# Editing a minibinder against an LpdD-like protein from Hungatella

The target, an LpdD-like chaperone-like domain-containing protein from Hungatella (possibly one domain of it): MFEELMDFTMTGHGVSVQFRVLRMGTDCLVLAAGGDTGHIGAIAFGDRDECLSNAREGHREGVVTELIYRELESVVPGGLAVLAGIHVDGITKEQITGVIALCEEGAHRIAAGLRQDQKEEKGGNQNG

The starting binder, 64 residues long: NIEYNGKLISEEEFFRFAAAVQRELRKRFGTPNLPDMTVRAVDLMMDEGYTVEEAFEQAAREFQ

A model of the two together, with the target as the first chain:
Amino acid sequence: MFEELMDFTMTGHGVSVQFRVLRMGTDCLVLAAGGDTGHIGAIAFGDRDECLSNAREGHREGVVTELIYRELESVVPGGLAVLAGIHVDGITKEQITGVIALCEEGAHRIAAGLRQDQKEEKGGNQNG
Amino acid sequence: NIEYNGKLISEEEFFRFAAAVQRELRKRFGTPNLPDMTVRAVDLMMDEGYTVEEAFEQAAREFQ
Repeated sequence: MFEELMDFTMTGHGVSVQFRVLRMGTDCLVLAAGGDTGHIGAIAFGDRDECLSNAREGHREGVVTELIYRELESVVPGGLAVLAGIHVDGITKEQITGVIALCEEGAHRIAAGLRQDQKEEKGGNQNG
Repeated sequence: NIEYNGKLISEEEFFRFAAAVQRELRKRFGTPNLPDMTVRAVDLMMDEGYTVEEAFEQAAREFQ
């Protein structure tokens, strides 16, 4: 069973990136898709102790998945998987910087959302 | 990827540089215009030769 926790889009500098965040028990799946054509270009997968990271040739989504993974790894109690597919034909320097900036801000927003979700779950169980 | 003397020129290094700029700007300013400020600061450093402090001050003046 999956629980959808977040679905939002960051837009700016000629690019858009959509984030989907799902919970699988104590584990978390994060999808980041954007640009002209969605695809899966990279994955970062692991837990707090170890992270396996891999990217297809072209490797820019590898920077994105690692960036998001590092922001979230301390917030997710179990396993974390981050997949990203962000592609823009003829991407400009501004759009490249924009993708990074939006993903970093998006990751920060996801971290805040995950902290709130854990607080509600624990607080509700403990204090009734 | 090919490392090139004098500047951050690989695509991967550029992406990591941009991420570092935004993290530092968030630490200093914490603004909702952070992506705009980041793009401007990077442009100033890469194209106009600004130092980090000059770029941050100018971007903050424009977008804060």

The site is mostly helical. The binder's first helix runs from target R60 and V63, across hydrophobic I96 and I100, to acidic E104 and E105. Its second helix meets target H13, K93, T97 and A101.

All structures and effects are computed rather than measured, with each effect judged by comparing modelled interfaces. Every trial edits the template, meaning the best binder so far, beginning with the starting design.

## Trial 1: F15->Y

Binder F15, in helix 1, rests against target R60, V63, I96 and I100. What does adding a hydroxyl do?

Prediction: The edit is expected to help greatly, and Y15 enters the template. Tyrosine keeps the same neighbours. Binder E12 and A19 gain contact with target V63 and L67 respectively, while binder D43 loses its salt bridge to target K93. A polar-tipped ring may suit a hydrophobic patch bordered by arginine, though no new hydrogen bond appears.

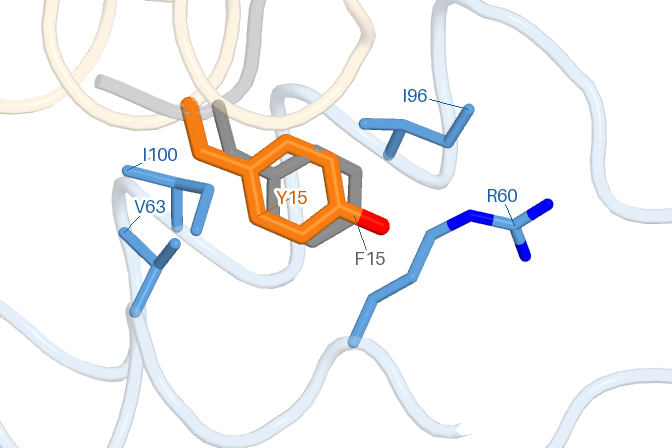
F15->Y, with the old side chain gray, the new one orange and target R60, V63, I96 and I100 blue. The close-ups each come from a single predicted structure, whose polar contacts are dashed; the discussion ignores those that don't recur across predictions.

## Trial 2: P32->K

Binder P32 sits in a loop, without lasting target contact. How does lysine fare there?

Prediction: It is expected to hurt, so P32 stays. Lysine finds no partner either, and among several changes elsewhere, binder Q22 loses its hydrogen bond to the backbone of target A101. Proline's stiffness may help position the neighbouring helices in this template.

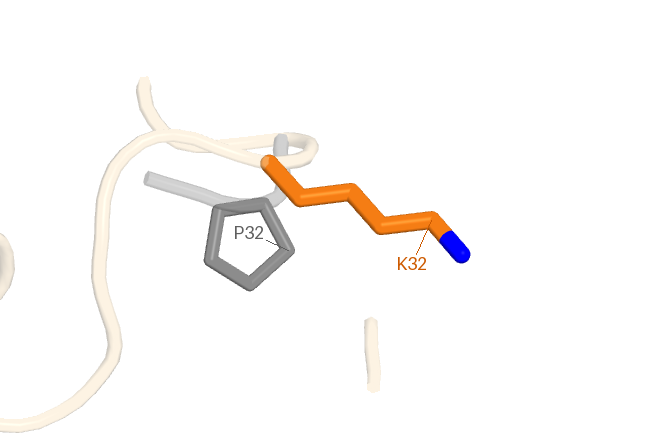
P32->K, with no target residue near enough to draw.

## Trial 3: E11->W, Y15->V, V39->S, D47->E

Binder E11 and D47 form salt bridges with target R60 and K93 respectively. Binder Y15 covers the patch around target V63, and V39, in helix 2, touches target H13 and T97. What follows from replacing them all?

Prediction: The set is expected to hurt badly, and the template stands. The binder can no longer be placed reliably. Smaller side chains at 15 and 39 may leave gaps, but no edit is isolated.

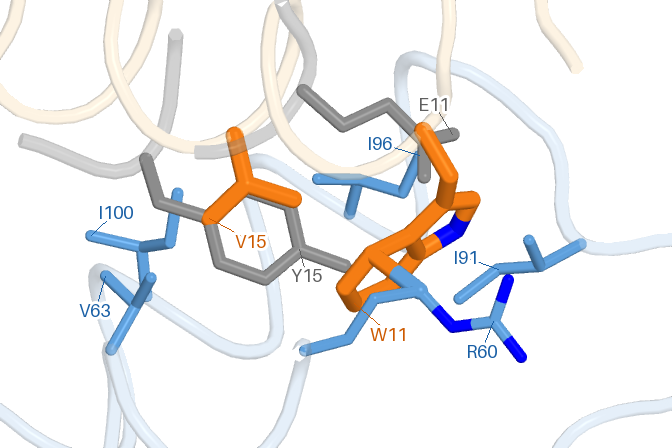
Y15->V and E11->W beside target R60, V63, I91, I96 and I100.

## Trial 4: Q22->L, R26->N, P35->S, D36->Q

In helix 1, binder Q22 hydrogen-bonds to target A101 and E104, and binder R26 pairs with target E104 and E105. In helix 2, P35 lies against target A101, L102 and E105, while binder D36 hydrogen-bonds to target H13. How do the replacements compare?

Prediction: Together they are expected to hurt severely, and none is kept. No dependable arrangement emerges, perhaps because charge pairing, hydrogen bonding and packing are disturbed at once.

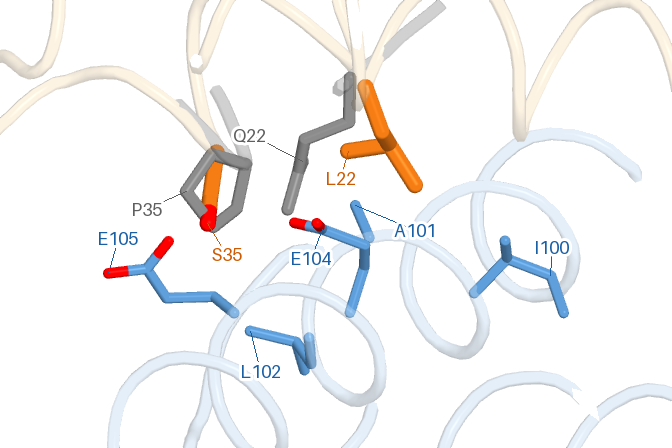
P35->S and Q22->L near target I100, A101, L102, E104 and E105.

## Trial 5: E11->Q, A18->G, V39->T, D47->V

Binder E11 and D47 pair with target R60 and K93. Binder A18 touches target I100, and binder V39 meets target H13 and T97. What is the combined effect of editing them?

Prediction: These edits are expected to hurt greatly and are dropped. The binder shifts. Its T39 hydrogen-bonds to target T97, but its Q11 and G18 only graze the target, and V47 has no stable partner. Neutralizing acids that face basic residues is a plausible cost, as is glycine's tendency to loosen helices.

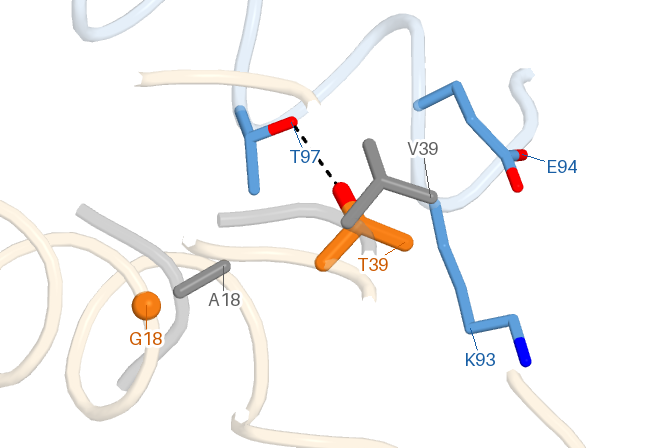
V39->T and A18->G with target K93, E94 and T97.

## Trial 6: R26->L

Binder R26 forms salt bridges with target E104 and E105 and leans on target H108. What happens with leucine?

Prediction: This edit alone is expected to hurt badly, so R26 remains. Leucine makes no lasting contact, and the distant salt bridge from binder R16 to target E66 also disappears. The acidic end of the site probably favors arginine's reach and positive charge.

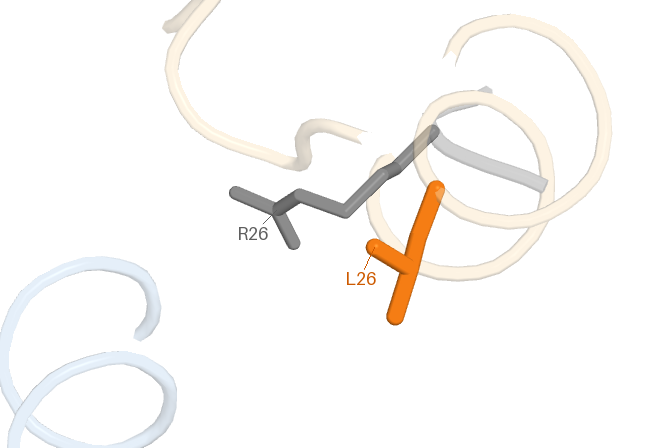
R26->L, with no target residue within drawing range.

## Trial 7: E11->I, Y15->H, L34->R, D36->G

Binder E11 and Y15 meet the region around target R60. In helix 2, L34 brushes target E105, and D36 hydrogen-bonds to target H13. Where does this combination lead?

Prediction: It is expected to hurt severely, leaving the template unchanged. The binder's placement becomes uncertain, so new contacts cannot be read. Lost acidic groups, a smaller ring and a helical glycine could each contribute.

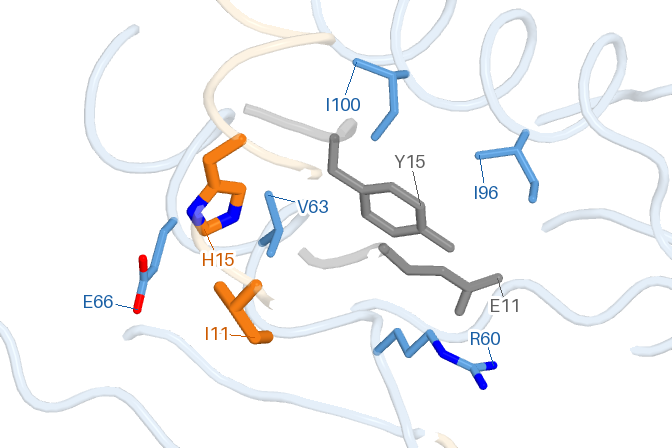
Y15->H and E11->I among target R60, V63, E66, I96 and I100.

## Trial 8: V39->Y

Binder V39 sits against target H13 and T97. What does an aromatic ring do here?

Prediction: Tyrosine is expected to hurt greatly, and valine stays. This single change leaves no trustworthy model of the complex. A compact nonpolar side chain probably lets helix 2 lie close to the target, where a ring would crowd it.

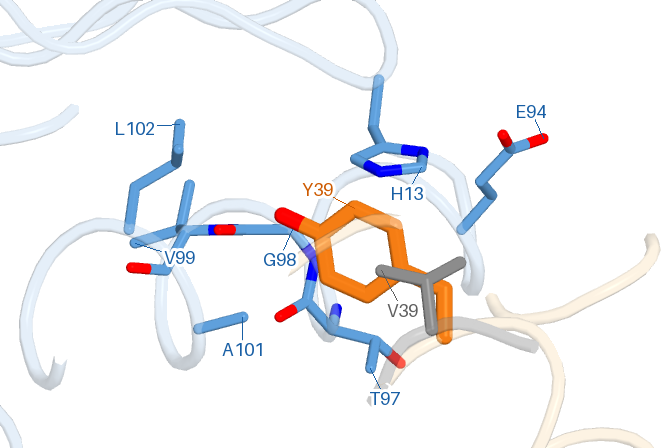
V39->Y amid target residues including H13, E94, T97 and G98.

## Trial 9: E11->M, Y15->Q, Q22->G, V39->Y

Binder E11, Y15 and Q22 line helix 1, meeting target R60, I100 and E104 respectively, among others. Binder V39 touches target H13 and T97. How does tyrosine at 39 fare in this company?

Prediction: The group is expected to hurt badly and is discarded. Again the binder has no reliable position. V39->Y could suffice to explain that, so little is learned about the other edits.

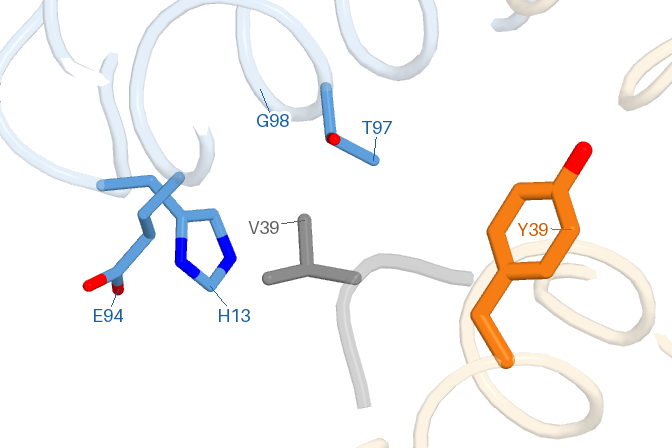
V39->Y beside target H13, E94, T97 and G98.

## Trial 10: E3->P, Y4->A, Q22->A, T38->S

Binder E3 and Y4, in the first strand, have no lasting target contacts. Binder Q22 hydrogen-bonds to target A101 and E104, and T38, in helix 2, touches target A101. What comes of smaller side chains?

Prediction: They are expected to help, and all four join the template. Binder A22 fits against target A101 and E104 without the hydrogen bonds, while binder S38 skims target T97 and A101. Binder R26 trades its salt bridge with target E105 for one with target E71. Less bulk may let the helices settle better, though no single edit can take the credit.

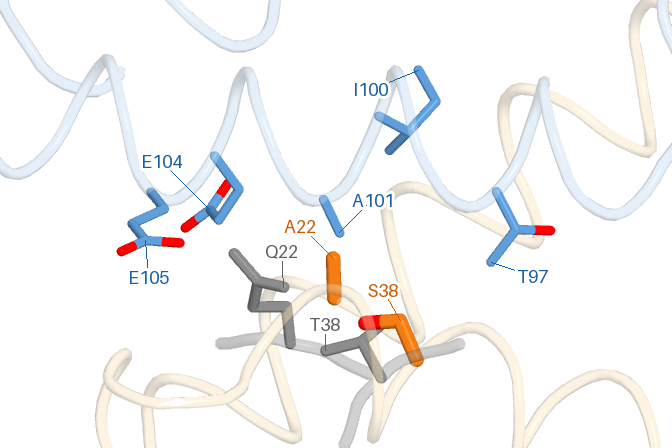
Q22->A and T38->S facing target T97, I100, A101, E104 and E105.

## Trial 11: A18->L, P32->K, S38->T, F56->I

Binder A18 touches target I100, and binder S38 skims target T97 and A101. Neither the binder's loop residue P32 nor its helix 3 residue F56 holds a target contact. What do these edits change?

Prediction: They are expected to make little difference, so the template is retained. Binder L18 reaches target I96, T97 and I100, and binder T38 presses on target T97 and A101, but binder Y15 loses target I100. Gains and losses may cancel, possibly masking a cost from P32->K.

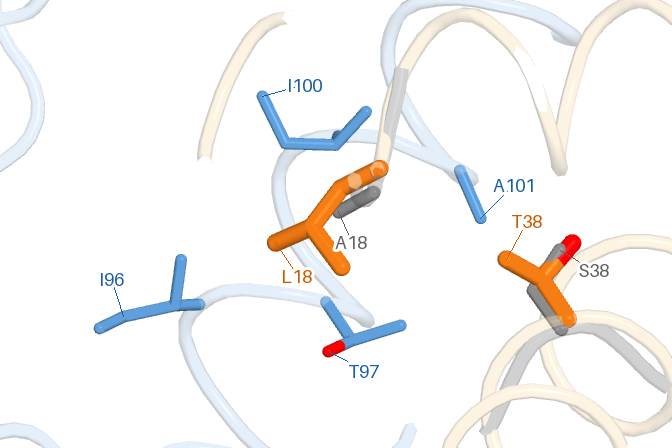
A18->L and S38->T against target I96, T97, I100 and A101.

## Trial 12: Y15->F, S38->T

Binder Y15 contacts target R60, V63, I96 and I100, while binder S38 lightly meets target T97 and A101. What if both revert to the starting residues?

Prediction: Reverting is expected to hurt, so Y15 and S38 stay. Binder F15 keeps the ring's neighbours, and target A101 rests against binder T38 but loses binder A22. Trial 1 suggests the missing hydroxyl matters, although threonine may share the cost.

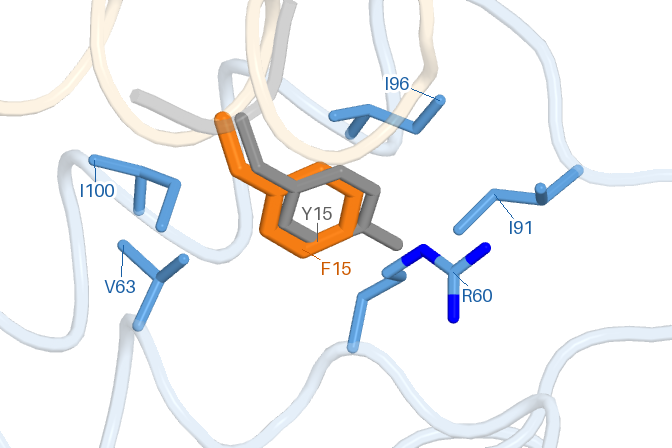
Y15->F with target R60, V63, I91, I96 and I100.

## Trial 13: E12->D, D36->E

Binder E12, in helix 1, lies against target H59, and binder D36 hydrogen-bonds to target H13. Does length matter when charge is preserved?

Prediction: The pair is expected to hurt greatly and is not kept. The binder moves, its D12 only brushing target R60 and its E36 grazing target H13 without the hydrogen bond. One or both positions apparently depend on reach as well as charge.

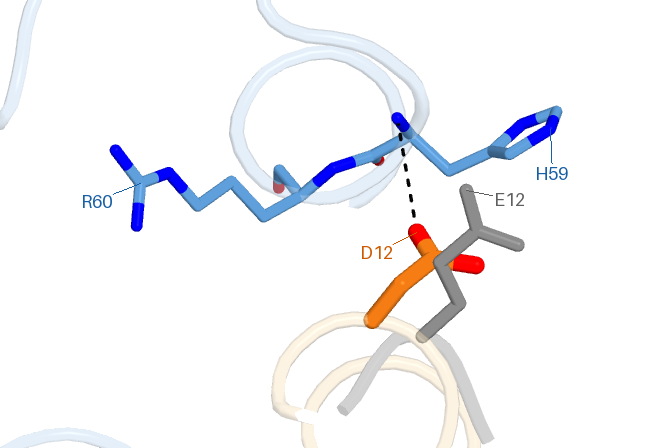
E12->D near target H59 and R60.

## Trial 14: S38->Y, V39->H

Binder S38 skims target T97 and A101, and binder V39 now touches target H13, E94 and T97. How do adjacent rings fare?

Prediction: They are expected to hurt severely, and the template holds. No convincing placement is found. Crowding beneath helix 2 would agree with trial 8, though neither edit is tested alone.

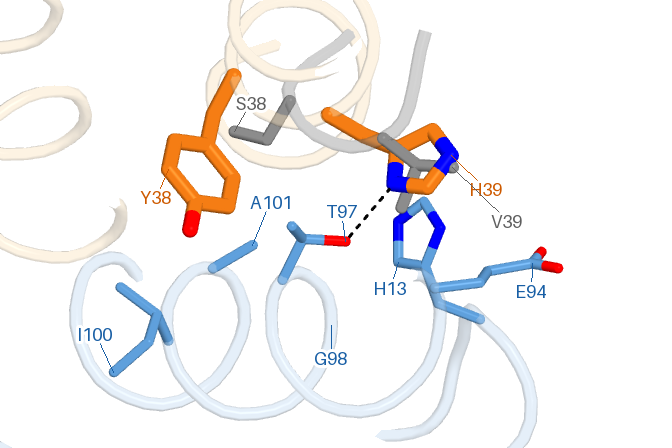
V39->H and S38->Y near target H13, E94, T97 and A101.

## Trial 15: E11->F, V39->R

Binder E11 pairs with target R60 and touches target I96, while binder V39 meets target H13, E94 and T97. What do phenylalanine and arginine bring?

Prediction: This pair is expected to hurt badly and is set aside. The modelled complex is too uncertain to show contacts. Arginine may be too long despite the nearby target E94, and phenylalanine cannot form a salt bridge.

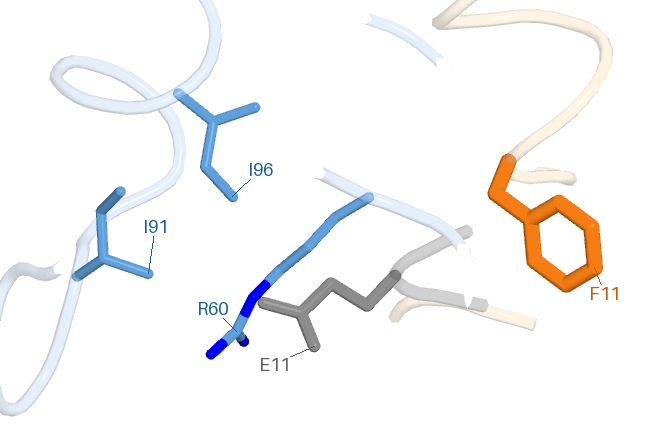
E11->F beside target R60, I91 and I96.

## Trial 16: D43->E

Binder D43, in helix 2, has no persistent target contact in this template. What does an extra methylene do?

Prediction: It is expected to hurt greatly, so D43 stays. The binder loses its well-defined placement, a result the contacts do not explain.

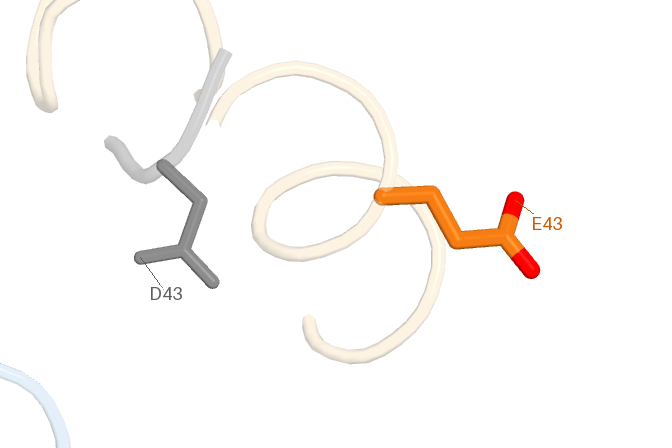
D43->E, with no target residue close enough to show.

## Trial 17: L34->E, P35->V

Early in helix 2, binder L34 rests on target E104 and E105, and binder P35 on target A101 and L102. How do glutamate and valine compare?

Prediction: The edits are expected to hurt severely, and neither is adopted. No reliable complex results. Glutamate may repel the target's acids, and valine may reshape the start of the helix.

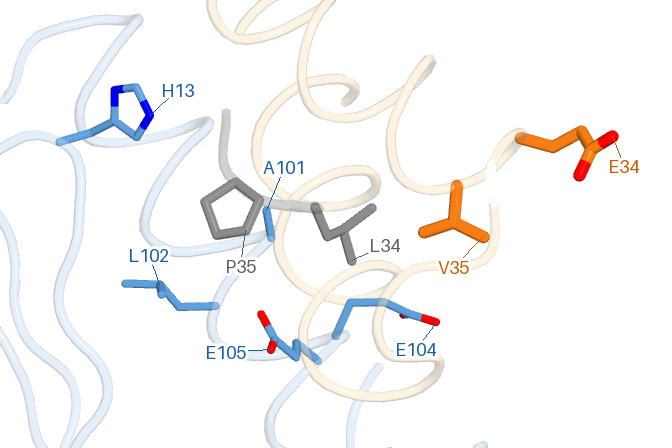
L34->E and P35->V with target H13, A101, L102, E104 and E105.

## Trial 18: N1->M, Q58->E

Binder N1, at the chain's start, and Q58, in helix 3, make no sustained target contact. What is the effect of editing them?

Prediction: The pair is expected to help, and both enter the template. Neither new residue engages the target steadily, so the contacts offer no explanation.

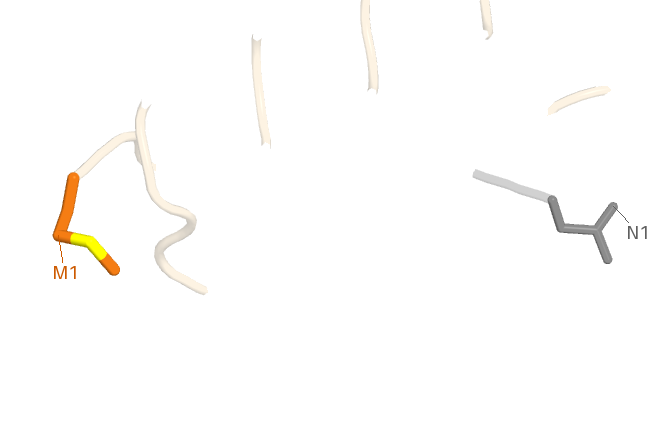
N1->M, with no target residue near enough to appear.

## Trial 19: F14->L, R23->N

In helix 1, binder F14 lies against target K93 and I96, and binder R23 brushes target E104. What happens when both shrink?

Prediction: The change is expected to hurt badly, and the template stands. Both residues keep their neighbours, but the binder shifts and its E11 loses the salt bridge to target R60. The ring may brace helix 1, or arginine's charge may matter near the target's acids.

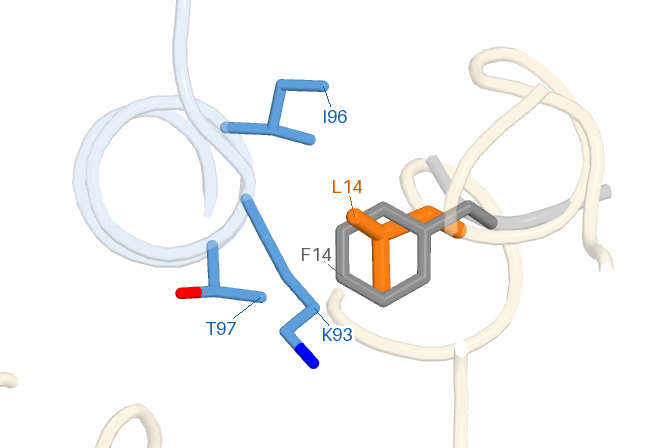
F14->L against target K93, I96 and T97.

## The resulting design

The best design overall is the template from trial 18: MIPANGKLISEEEFYRFAAAVARELRKRFGTPNLPDMSVRAVDLMMDEGYTVEEAFEEAAREFQ

It carries N1->M, E3->P, Y4->A, F15->Y, Q22->A, T38->S and Q58->E. Its interface is modelled with confidence and is predicted to be far better than the starting one.

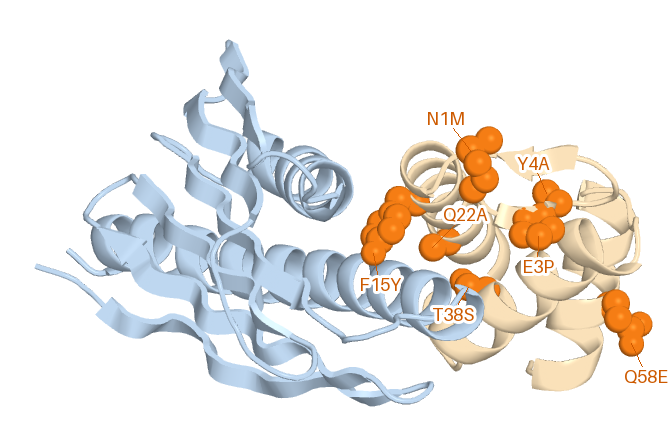
The final complex, with the target pale blue, the binder pale orange and side chains that differ from the start as orange spheres.

## What this target wants

The predictions favor a nonpolar centre with complementary charges around it. On binder helix 1, tyrosine at 15 covers target R60, V63, I96 and I100, accompanied by phenylalanine at 14 and alanines at 18 and 22. On helix 2, leucine at 34, proline at 35 and valines at 39 and 42 lie along the target surface from E105 to T97, with a small residue at 38.

At the rim, the clearest preference is for a long, positive side chain at binder position 26, facing target E104. The best design also pairs binder E11, R16 and D47 with target R60, E66 and K93 respectively, and binder D36 with target H13, though none of these is edited alone.

The predictions argue against bulk at binder position 39, leucine at 26, removing the hydroxyl at 15 and, less directly, an acid at 34. They also favor keeping the binder's interface acids and D43 at their present lengths, since even swaps between aspartate and glutamate can be costly.